# Nanobody substitutions against the cell shape determination protein CcmA

Target, CcmA from Alphaproteobacteria: MAEDKISILLSDVSIEGDLVEKDKIIVDAKISGDIKADDIEAHSNSSITGNITSKNAALGGKLKGNVNSDKIKIQKTAEIEGVLSQKTLAIEEGAKLKIKTETIK

Starting nanobody, numbered sequentially along the chain: QVQLQESGGGLVQPGGSLRLSCAASGFTIINYTMSWVRQAPGEGREWVSSIIRRDDETYYADSVKGRFTIARDNVKNTLYLLMDSLKSDDTAVYYCARHSGSYRPDSWGQGTQVTVSS

Modelled complex:
Amino acid sequence: MAEDKISILLSDVSIEGDLVEKDKIIVDAKISGDIKADDIEAHSNSSITGNITSKNAALGGKLKGNVNSDKIKIQKTAEIEGVLSQKTLAIEEGAKLKIKTETIK
Amino acid sequence: QVQLQESGGGLVQPGGSLRLSCAASGFTIINYTMSWVRQAPGEGREWVSSIIRRDDETYYADSVKGRFTIARDNVKNTLYLLMDSLKSDDTAVYYCARHSGSYRPDSWGQGTQVTVSS
């Protein structure tokens, strides 16, 4: 039995409003609102409208909004529009981006 | 009393296949979204796959897409994970999890070990 707090958002869940978890949020569904957690994984079927705040963000789906994370990894399946604020940014070949980036220290 | 019991793990060579089973008791599996989640030693939990309650809609982590298949047998009240083209990175304890009316799993099995080693 794991003690970890893990949230798995799929098509049987519809979220309007802010989501706050300490540990990990996995998204593979449609979310409208802001998301905050230590680790956020947005998989290829995700569609997020809102802002993301985290330590680590792995983004593989559709995102319209701003991301403030220490580490942002944009995966090849991602379609992202917004402002990314990060300490480090990695972008895989194939991502579709309409972004402005800002390195924070 | 809700219980989930995984089985079917084992040692397999790279490129091999395994079928994991998760026998459910105390509830009817079709009425709940079910997930497979795995954990390698020293790592956090990694979501693998889910199947939506009362629907055949399935979801897969990008790392397993095209290699793994989640399936549900409502007669046997059992969830399956069919794993093909296994890689060393798939080595982990695999857990079955039930979602209630929330996106947070509320019940977990004890796990079954899968080891992919040449």

Every structure and outcome described here comes from computational prediction, and none was measured in an experiment.

## Thr33Tyr

Predicted affinity fell with Thr33Tyr in the binder's CDR1. The threonine had donated a hydrogen bond to target Asp12, whereas the tyrosine variant could not be placed reliably on the target. The ring may have been too bulky for this spot, although no dependable structure supported that reading. The starting design remained the template.

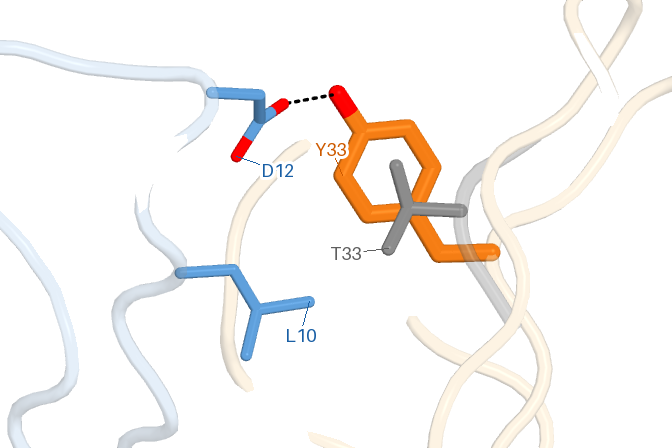
Thr33Tyr, with the old side chain in gray, the new one in orange, and target Leu10 and Asp12 in blue. Throughout, dashed lines are the polar contacts of just the one model drawn; only those that persist from model to model count as bonds in the text.

## Ile52Lys

Ile52Lys, in CDR2, brought a predicted gain. Isoleucine had rested against Leu10 and Asp12 in a target loop, and lysine instead formed a salt bridge with Asp12. A positive amine probably suited that carboxylate better than a hydrocarbon did.

Elsewhere, binder Ser50 settled against target Leu10 and binder Pro105 against target Ile8, while the binder's Thr33, Arg45 and Glu57 gave up hydrogen bonds. This variant became the template.

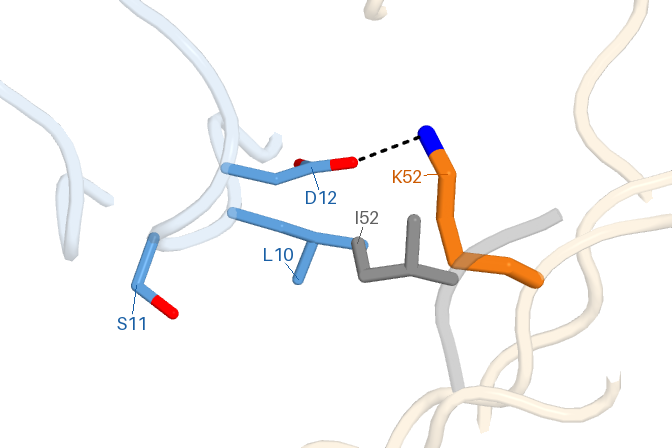
Ile52Lys beside target Leu10, Ser11 and Asp12.

## Lys52Leu and Arg54Gly

Combining Lys52Leu with Arg54Gly in CDR2 lowered predicted affinity. Leucine still lay against target Asp12 but could not pair with its charge. Position 54 had no lasting contact as either arginine or glycine, so the missing salt bridge was the likelier cause, though the substitutions were not separated.

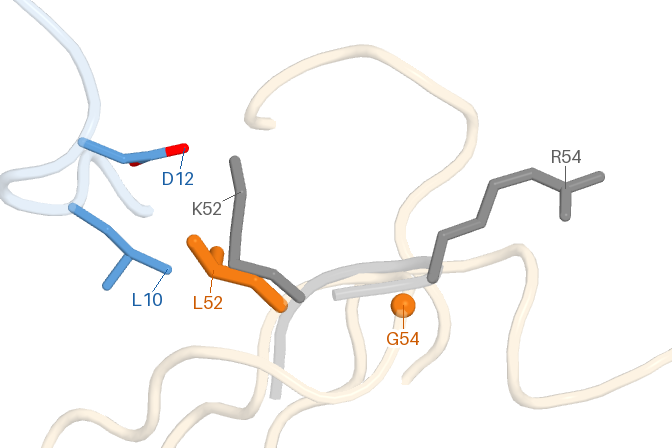
Lys52Leu and Arg54Gly, with target Leu10 and Asp12.

## Thr33Ala and Arg104Ser

A large predicted loss followed Thr33Ala in CDR1 together with Arg104Ser in CDR3. In the template, Thr33 only grazed target Leu10, while Arg104 formed a salt bridge with target Glu21 despite lying near the target's positive Lys5. The variant had no dependable binding mode. Removing the bridge plausibly cost more than relieving the repulsion returned, but alanine may also have contributed.

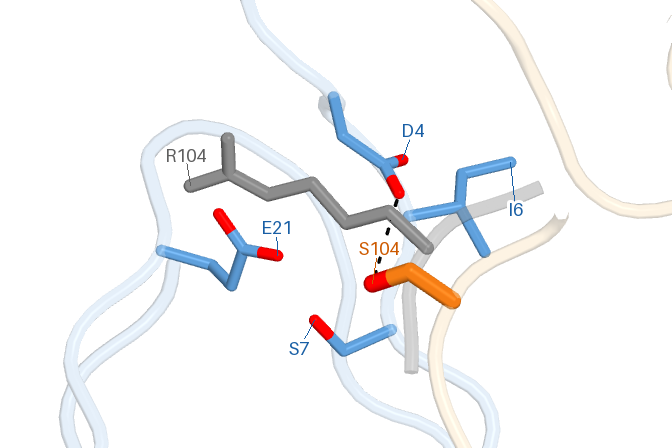
Arg104Ser, with target Asp4, Ile6, Ser7 and Glu21.

## Asp55Ser

The CDR2 substitution Asp55Ser left predicted affinity about level. Neither residue engaged the target consistently, and binder Tyr59 lost its packing against target Ser11 at no evident cost. The template kept Asp55.

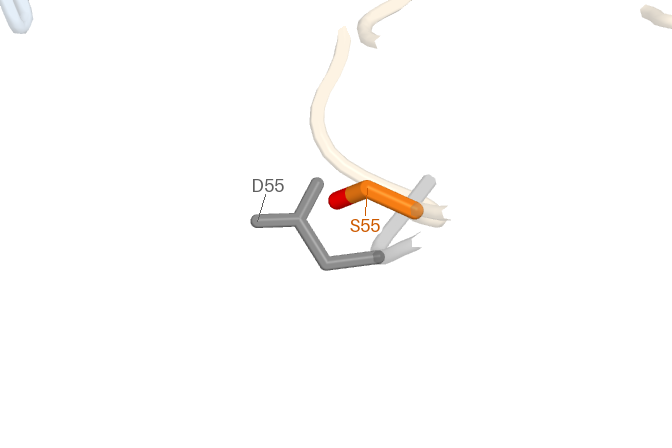
Asp55Ser, with no target residue near enough to draw.

## Lys52Asn

With Lys52Asn alone in CDR2, predicted affinity fell. The shorter, neutral asparagine only brushed target Asp12, where lysine had made a salt bridge. Polarity alone therefore seemed insufficient. Taken with the isoleucine and leucine results, this suggested that position 52 benefited from a positive charge with enough reach to meet the aspartate.

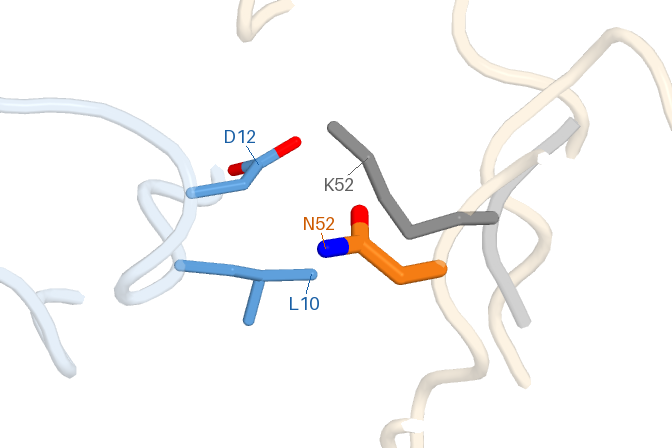
Lys52Asn next to target Leu10 and Asp12.

## Tyr59Arg and Tyr103Gln

Tyr59Arg in CDR2 and Tyr103Gln in CDR3 together produced a large predicted loss. Tyr59 had covered target Leu10, Ser11 and Asp12 and hydrogen-bonded to Asp12. Tyr103 had paired its backbone with that of target Ile8 and laid its ring on Leu9, Val13 and Ile15.

No trustworthy complex emerged for the variant. Flexible polar side chains were probably poor replacements for the broad rings, but the loss could not be assigned to either site.

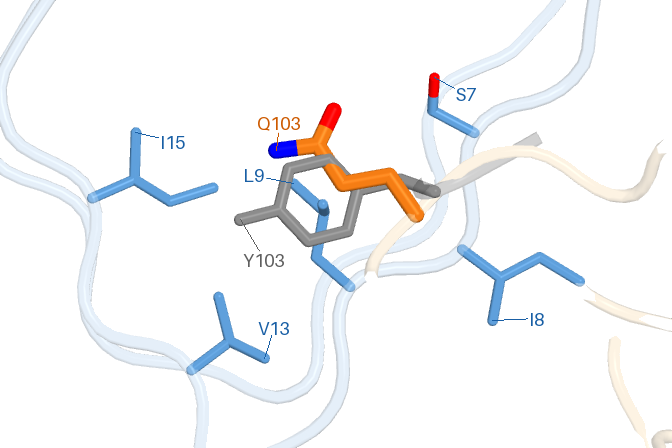
Tyr103Gln among target Ser7, Ile8, Leu9, Val13 and Ile15.

## Glu57Lys and Pro105Leu

When Glu57Lys in CDR2 was paired with Pro105Leu in CDR3, predicted affinity rose. Proline had touched only target Ile8. Leucine packed against both Ile6 and Ile8 and formed a backbone hydrogen bond with Ile6. Unlike proline, leucine has an amide hydrogen to offer a neighbouring strand.

Lys57 made no steady contact, but the substitution removed a negative charge from beside target Asp12. Either change could have helped, and both entered the template.

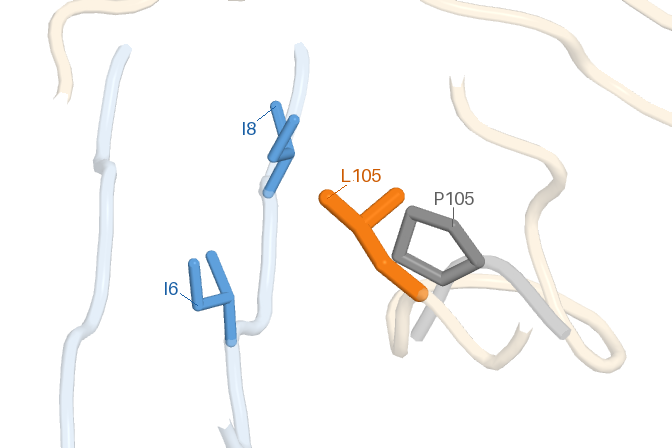
Pro105Leu alongside target Ile6 and Ile8.

## Tyr103Leu and Asp106His

The CDR3 pair Tyr103Leu and Asp106His sent predicted affinity sharply down. Leu103 kept the backbone bond to target Ile8 and the packing on Leu9, but no longer reached Val13 or Ile15. Position 106 stayed free of stable contacts.

In the binder's framework, Trp47 lost its backbone hydrogen bond to target Glu41, and Glu46 came close to that same acid. Reduced hydrophobic coverage at 103 was a plausible cause, although an indirect effect of His106 remained possible.

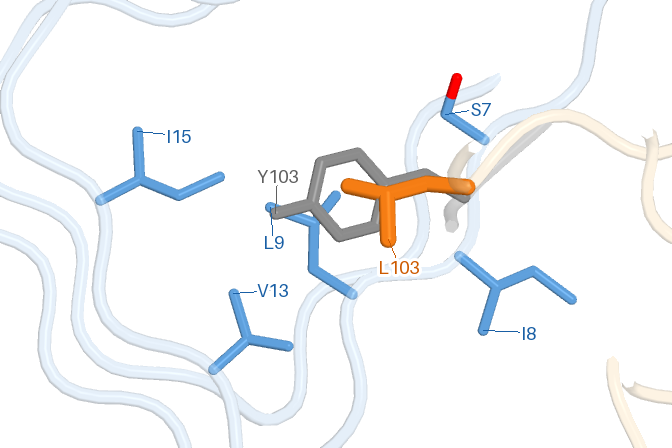
Tyr103Leu, with target Ser7, Ile8, Leu9, Val13 and Ile15.

## Ser100Asn and Leu105Pro

Ser100Asn and the reversion Leu105Pro, both in CDR3, gave a predicted loss. Proline retained contact with target Ile8 but gave up the backbone bond and packing at Ile6, which binder Arg45 now touched. Binder Arg104 also drew near the like charge of target Lys5.

Neither residue at 100 held a contact. The result thus supported a role for backbone pairing at 105, without fully isolating it.

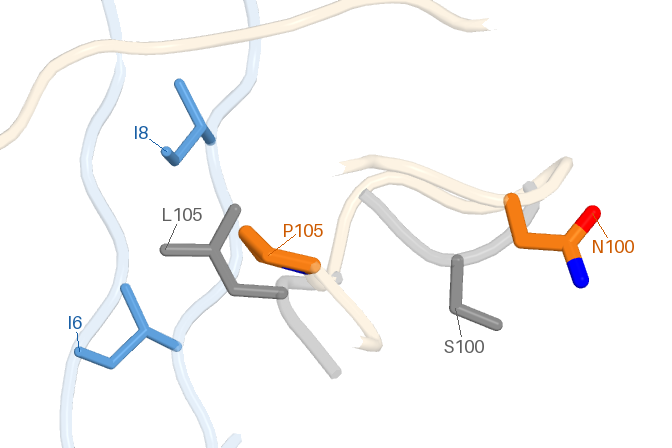
Leu105Pro and Ser100Asn, with target Ile6 and Ile8.

## His99Leu

His99Leu in CDR3 made little difference to predicted affinity. Both side chains packed against target Ile8, suggesting that this contact depended more on filling space than on histidine's polar ring. His99 stayed in the template.

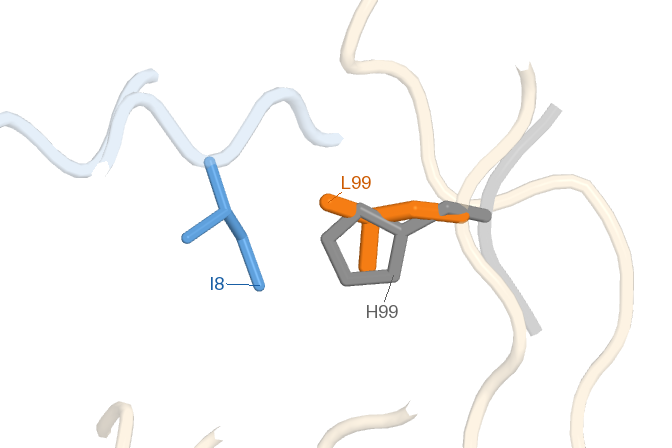
His99Leu beside target Ile8.

## Ser35Val and Ser50Leu

For Ser35Val in CDR1 with Ser50Leu in CDR2, the predicted loss was large. Ser35 had lightly touched target Ile8, and Ser50 had sat against target Leu10. The variant's position on the target was too uncertain to interpret. Although hydrophobic residues would seem to match those partners, the serines may have occupied spaces too tight for larger side chains.

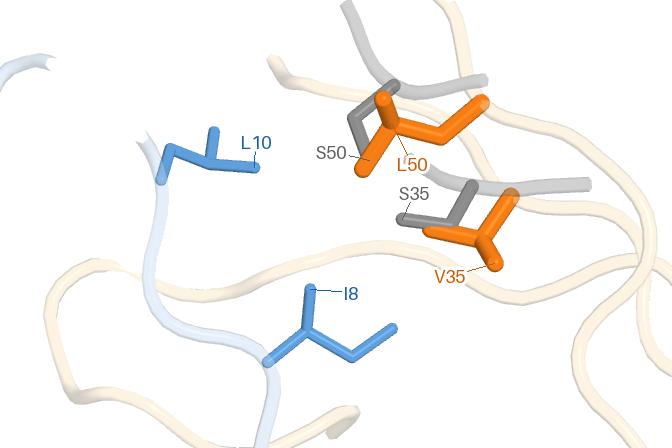
Ser50Leu and Ser35Val, with target Ile8 and Leu10.

## Ile30Asn

After Ile30Asn in CDR1, predicted affinity was essentially unchanged. The position made no persistent target contact whether hydrophobic or polar, and the substitution was not carried forward.

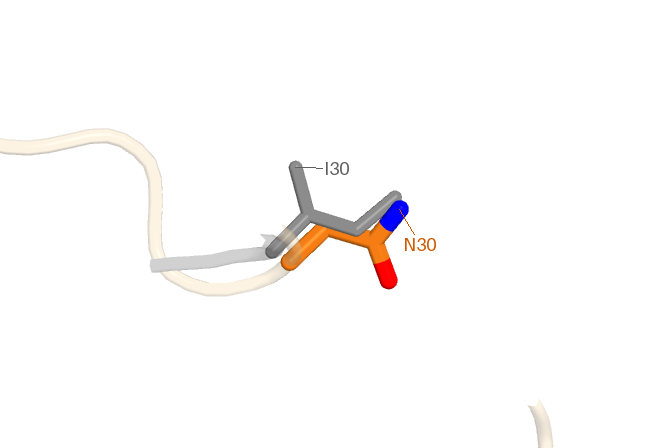
Ile30Asn, with no target residue within drawing distance.

## Tyr59Lys and Arg104Tyr

Tyr59Lys in CDR2 plus Arg104Tyr in CDR3 caused a steep fall in predicted affinity. Tyr59 had packed on target Leu10 and Asp12 and hydrogen-bonded to the latter, while Arg104 had bridged to target Glu21. The variant could not be modelled in a convincing complex.

Tyrosine cannot replace arginine's charge, nor lysine a flat aromatic face. Both sites had figured in earlier large predicted losses, but always alongside another substitution, so their shares remained unknown.

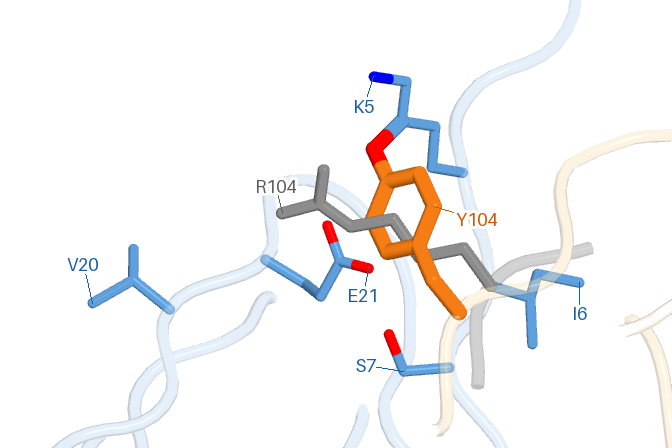
Arg104Tyr, with target Lys5, Ile6, Ser7, Val20 and Glu21.

## Ser102Tyr

Ser102Tyr in CDR3 yielded neither a predicted gain nor a loss. Like serine, the tyrosine found no stable partner on the target, even though it adjoined the well-packed binder Tyr103. The template retained serine.

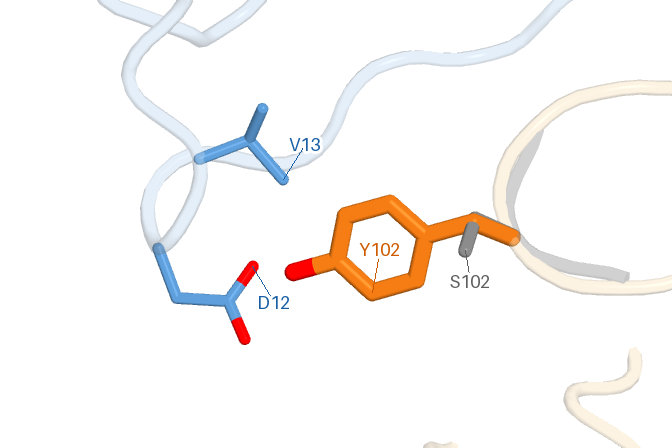
Ser102Tyr, with target Asp12 and Val13.

## Ser35Met and Ser107His

With Ser35Met in CDR1 and Ser107His in CDR3, predicted affinity fell far below the template's. Methionine packed against target Ile8, which serine had only skimmed, and position 107 made no steady contact in either form.

Binder His99, however, traded its packing on Ile8 for a hydrogen bond to that residue's backbone. Binder Trp47 lost its bond to target Glu41, and the binder's Glu46 and Arg104 approached like charges at target Glu41 and Lys5, respectively. Added bulk at 35 may have pushed the interface out of position, a reading that also fitted the valine variant.

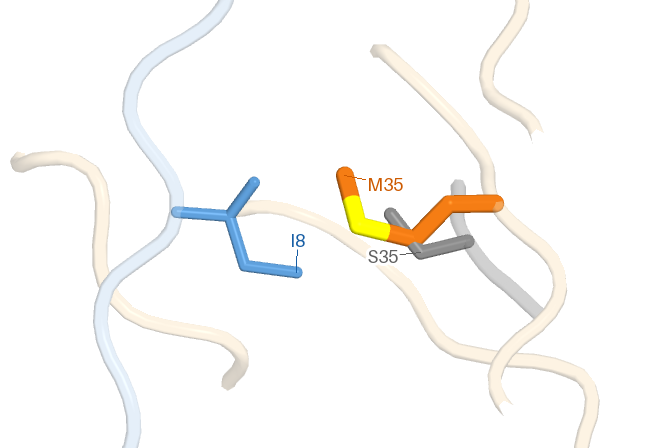
Ser35Met next to target Ile8.

## Tyr59Asn and Tyr103Trp

The variant carrying Tyr59Asn in CDR2 and Tyr103Trp in CDR3 showed a predicted loss. Tryptophan preserved the backbone bond to target Ile8 and the packing on Leu9, Val13 and Ile15, and also reached Ser7. Asn59 still touched target Leu10 but left Asp12, hydrogen-bonding to Ser11 instead.

These contacts pointed more toward position 59, although a cost from the larger ring at 103 could not be excluded.

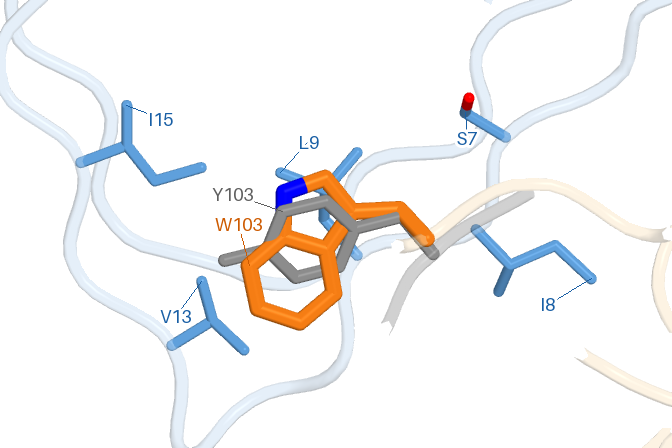
Tyr103Trp among target Ser7, Ile8, Leu9, Val13 and Ile15.

## Leu105Ile and Asp106Glu

Leu105Ile and Asp106Glu in CDR3 held predicted affinity roughly steady. Isoleucine kept the backbone bond to target Ile6 and the packing on Ile8. It no longer packed on Ile6, but binder Arg45 did, and neither acid at 106 engaged the target.

Set against the proline result, this suggested that the backbone bond mattered more than the exact side-chain shape. The template was unchanged.

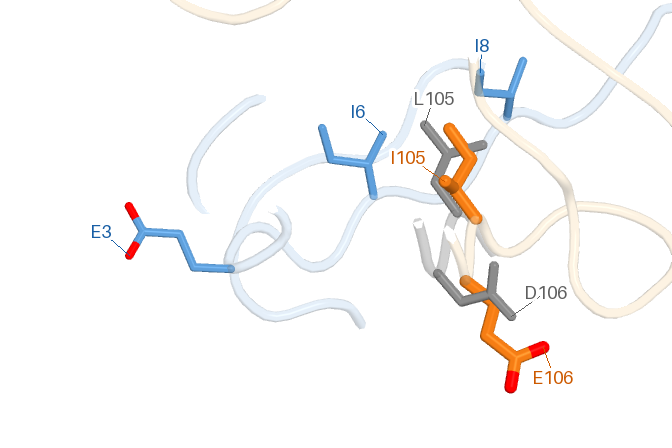
Leu105Ile and Asp106Glu, with target Glu3, Ile6 and Ile8.

## Ser100Asp and Gly101Asn

Ser100Asp with Gly101Asn in CDR3 raised predicted affinity. Neither position had a steady target contact before or after, so the contacts did not explain the gain. Replacing a flexible glycine might have steadied the loop, but that was conjecture. Both substitutions were kept.

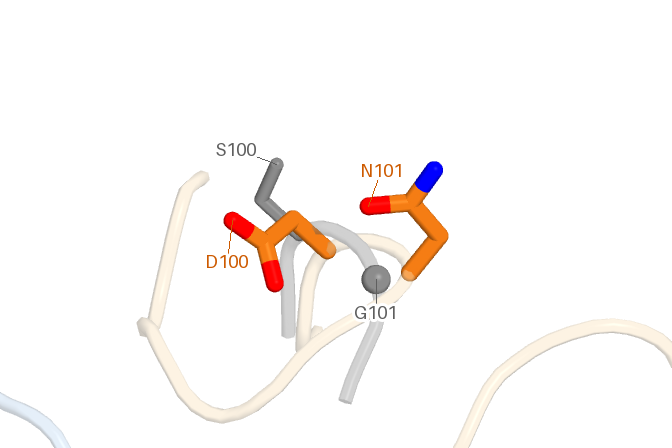
Ser100Asp and Gly101Asn, with no target residue close enough to show.

## The design with Ile52Lys, Glu57Lys, Ser100Asp, Gly101Asn and Pro105Leu

The best design carried these five substitutions, with a large predicted gain over the start and a confidently modelled interface.

Its sequence: QVQLQESGGGLVQPGGSLRLSCAASGFTIINYTMSWVRQAPGEGREWVSSIKRRDDKTYYADSVKGRFTIARDNVKNTLYLLMDSLKSDDTAVYYCARHDNSYRLDSWGQGTQVTVSS

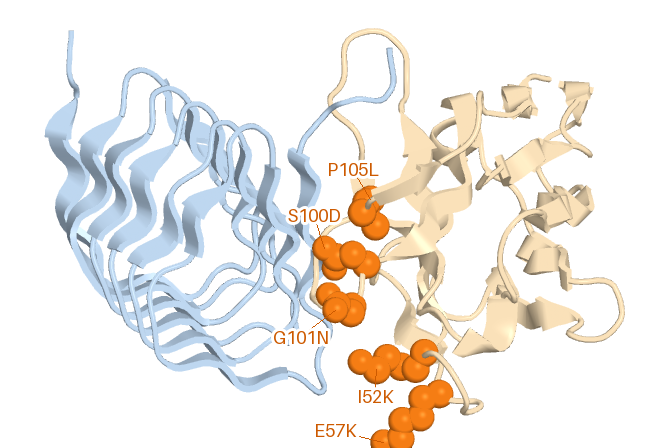
The whole final complex, with the target in pale blue, the binder in pale orange, and side chains that differ from the start as orange spheres.

## What the predictions favored against CcmA

The predictions favored a CDR3 that ran along the target strand from Ile6 to Leu9, with backbone bonds from binder positions 103 and 105. Position 103 was best served by an aromatic side chain reaching target Leu9, Val13 and Ile15, and 105 by leucine or isoleucine. Histidine and leucine at 99 covered target Ile8 about equally well.

Positive side chains met the target's acids, with Lys52 at Asp12 and Arg104 at Glu21. The evidence for Lys52 was firmer because it came from single substitutions. Binder Tyr59 added ring packing on the target's Leu10 and Asp12 loop and a hydrogen bond to Asp12. Asp100 and Asn101 were favored as a pair, for unclear reasons.

The framework also carried part of the modelled interface, though it was never varied. Binder Trp47 lay on target Ile8, Leu10, Ile26 and His43, Arg45 met Ile6 and Lys24, Asp62 bonded to Ser44, and Trp108 covered the target's N-terminal residues.

The predictions argued against tyrosine at 33 and neutral residues at 52. On the less direct evidence of paired substitutions, they also disfavored proline at 105, an acid at 57, bulk at 35 and 50, loss of the ring at 59 or 103, and loss of the charge at 104.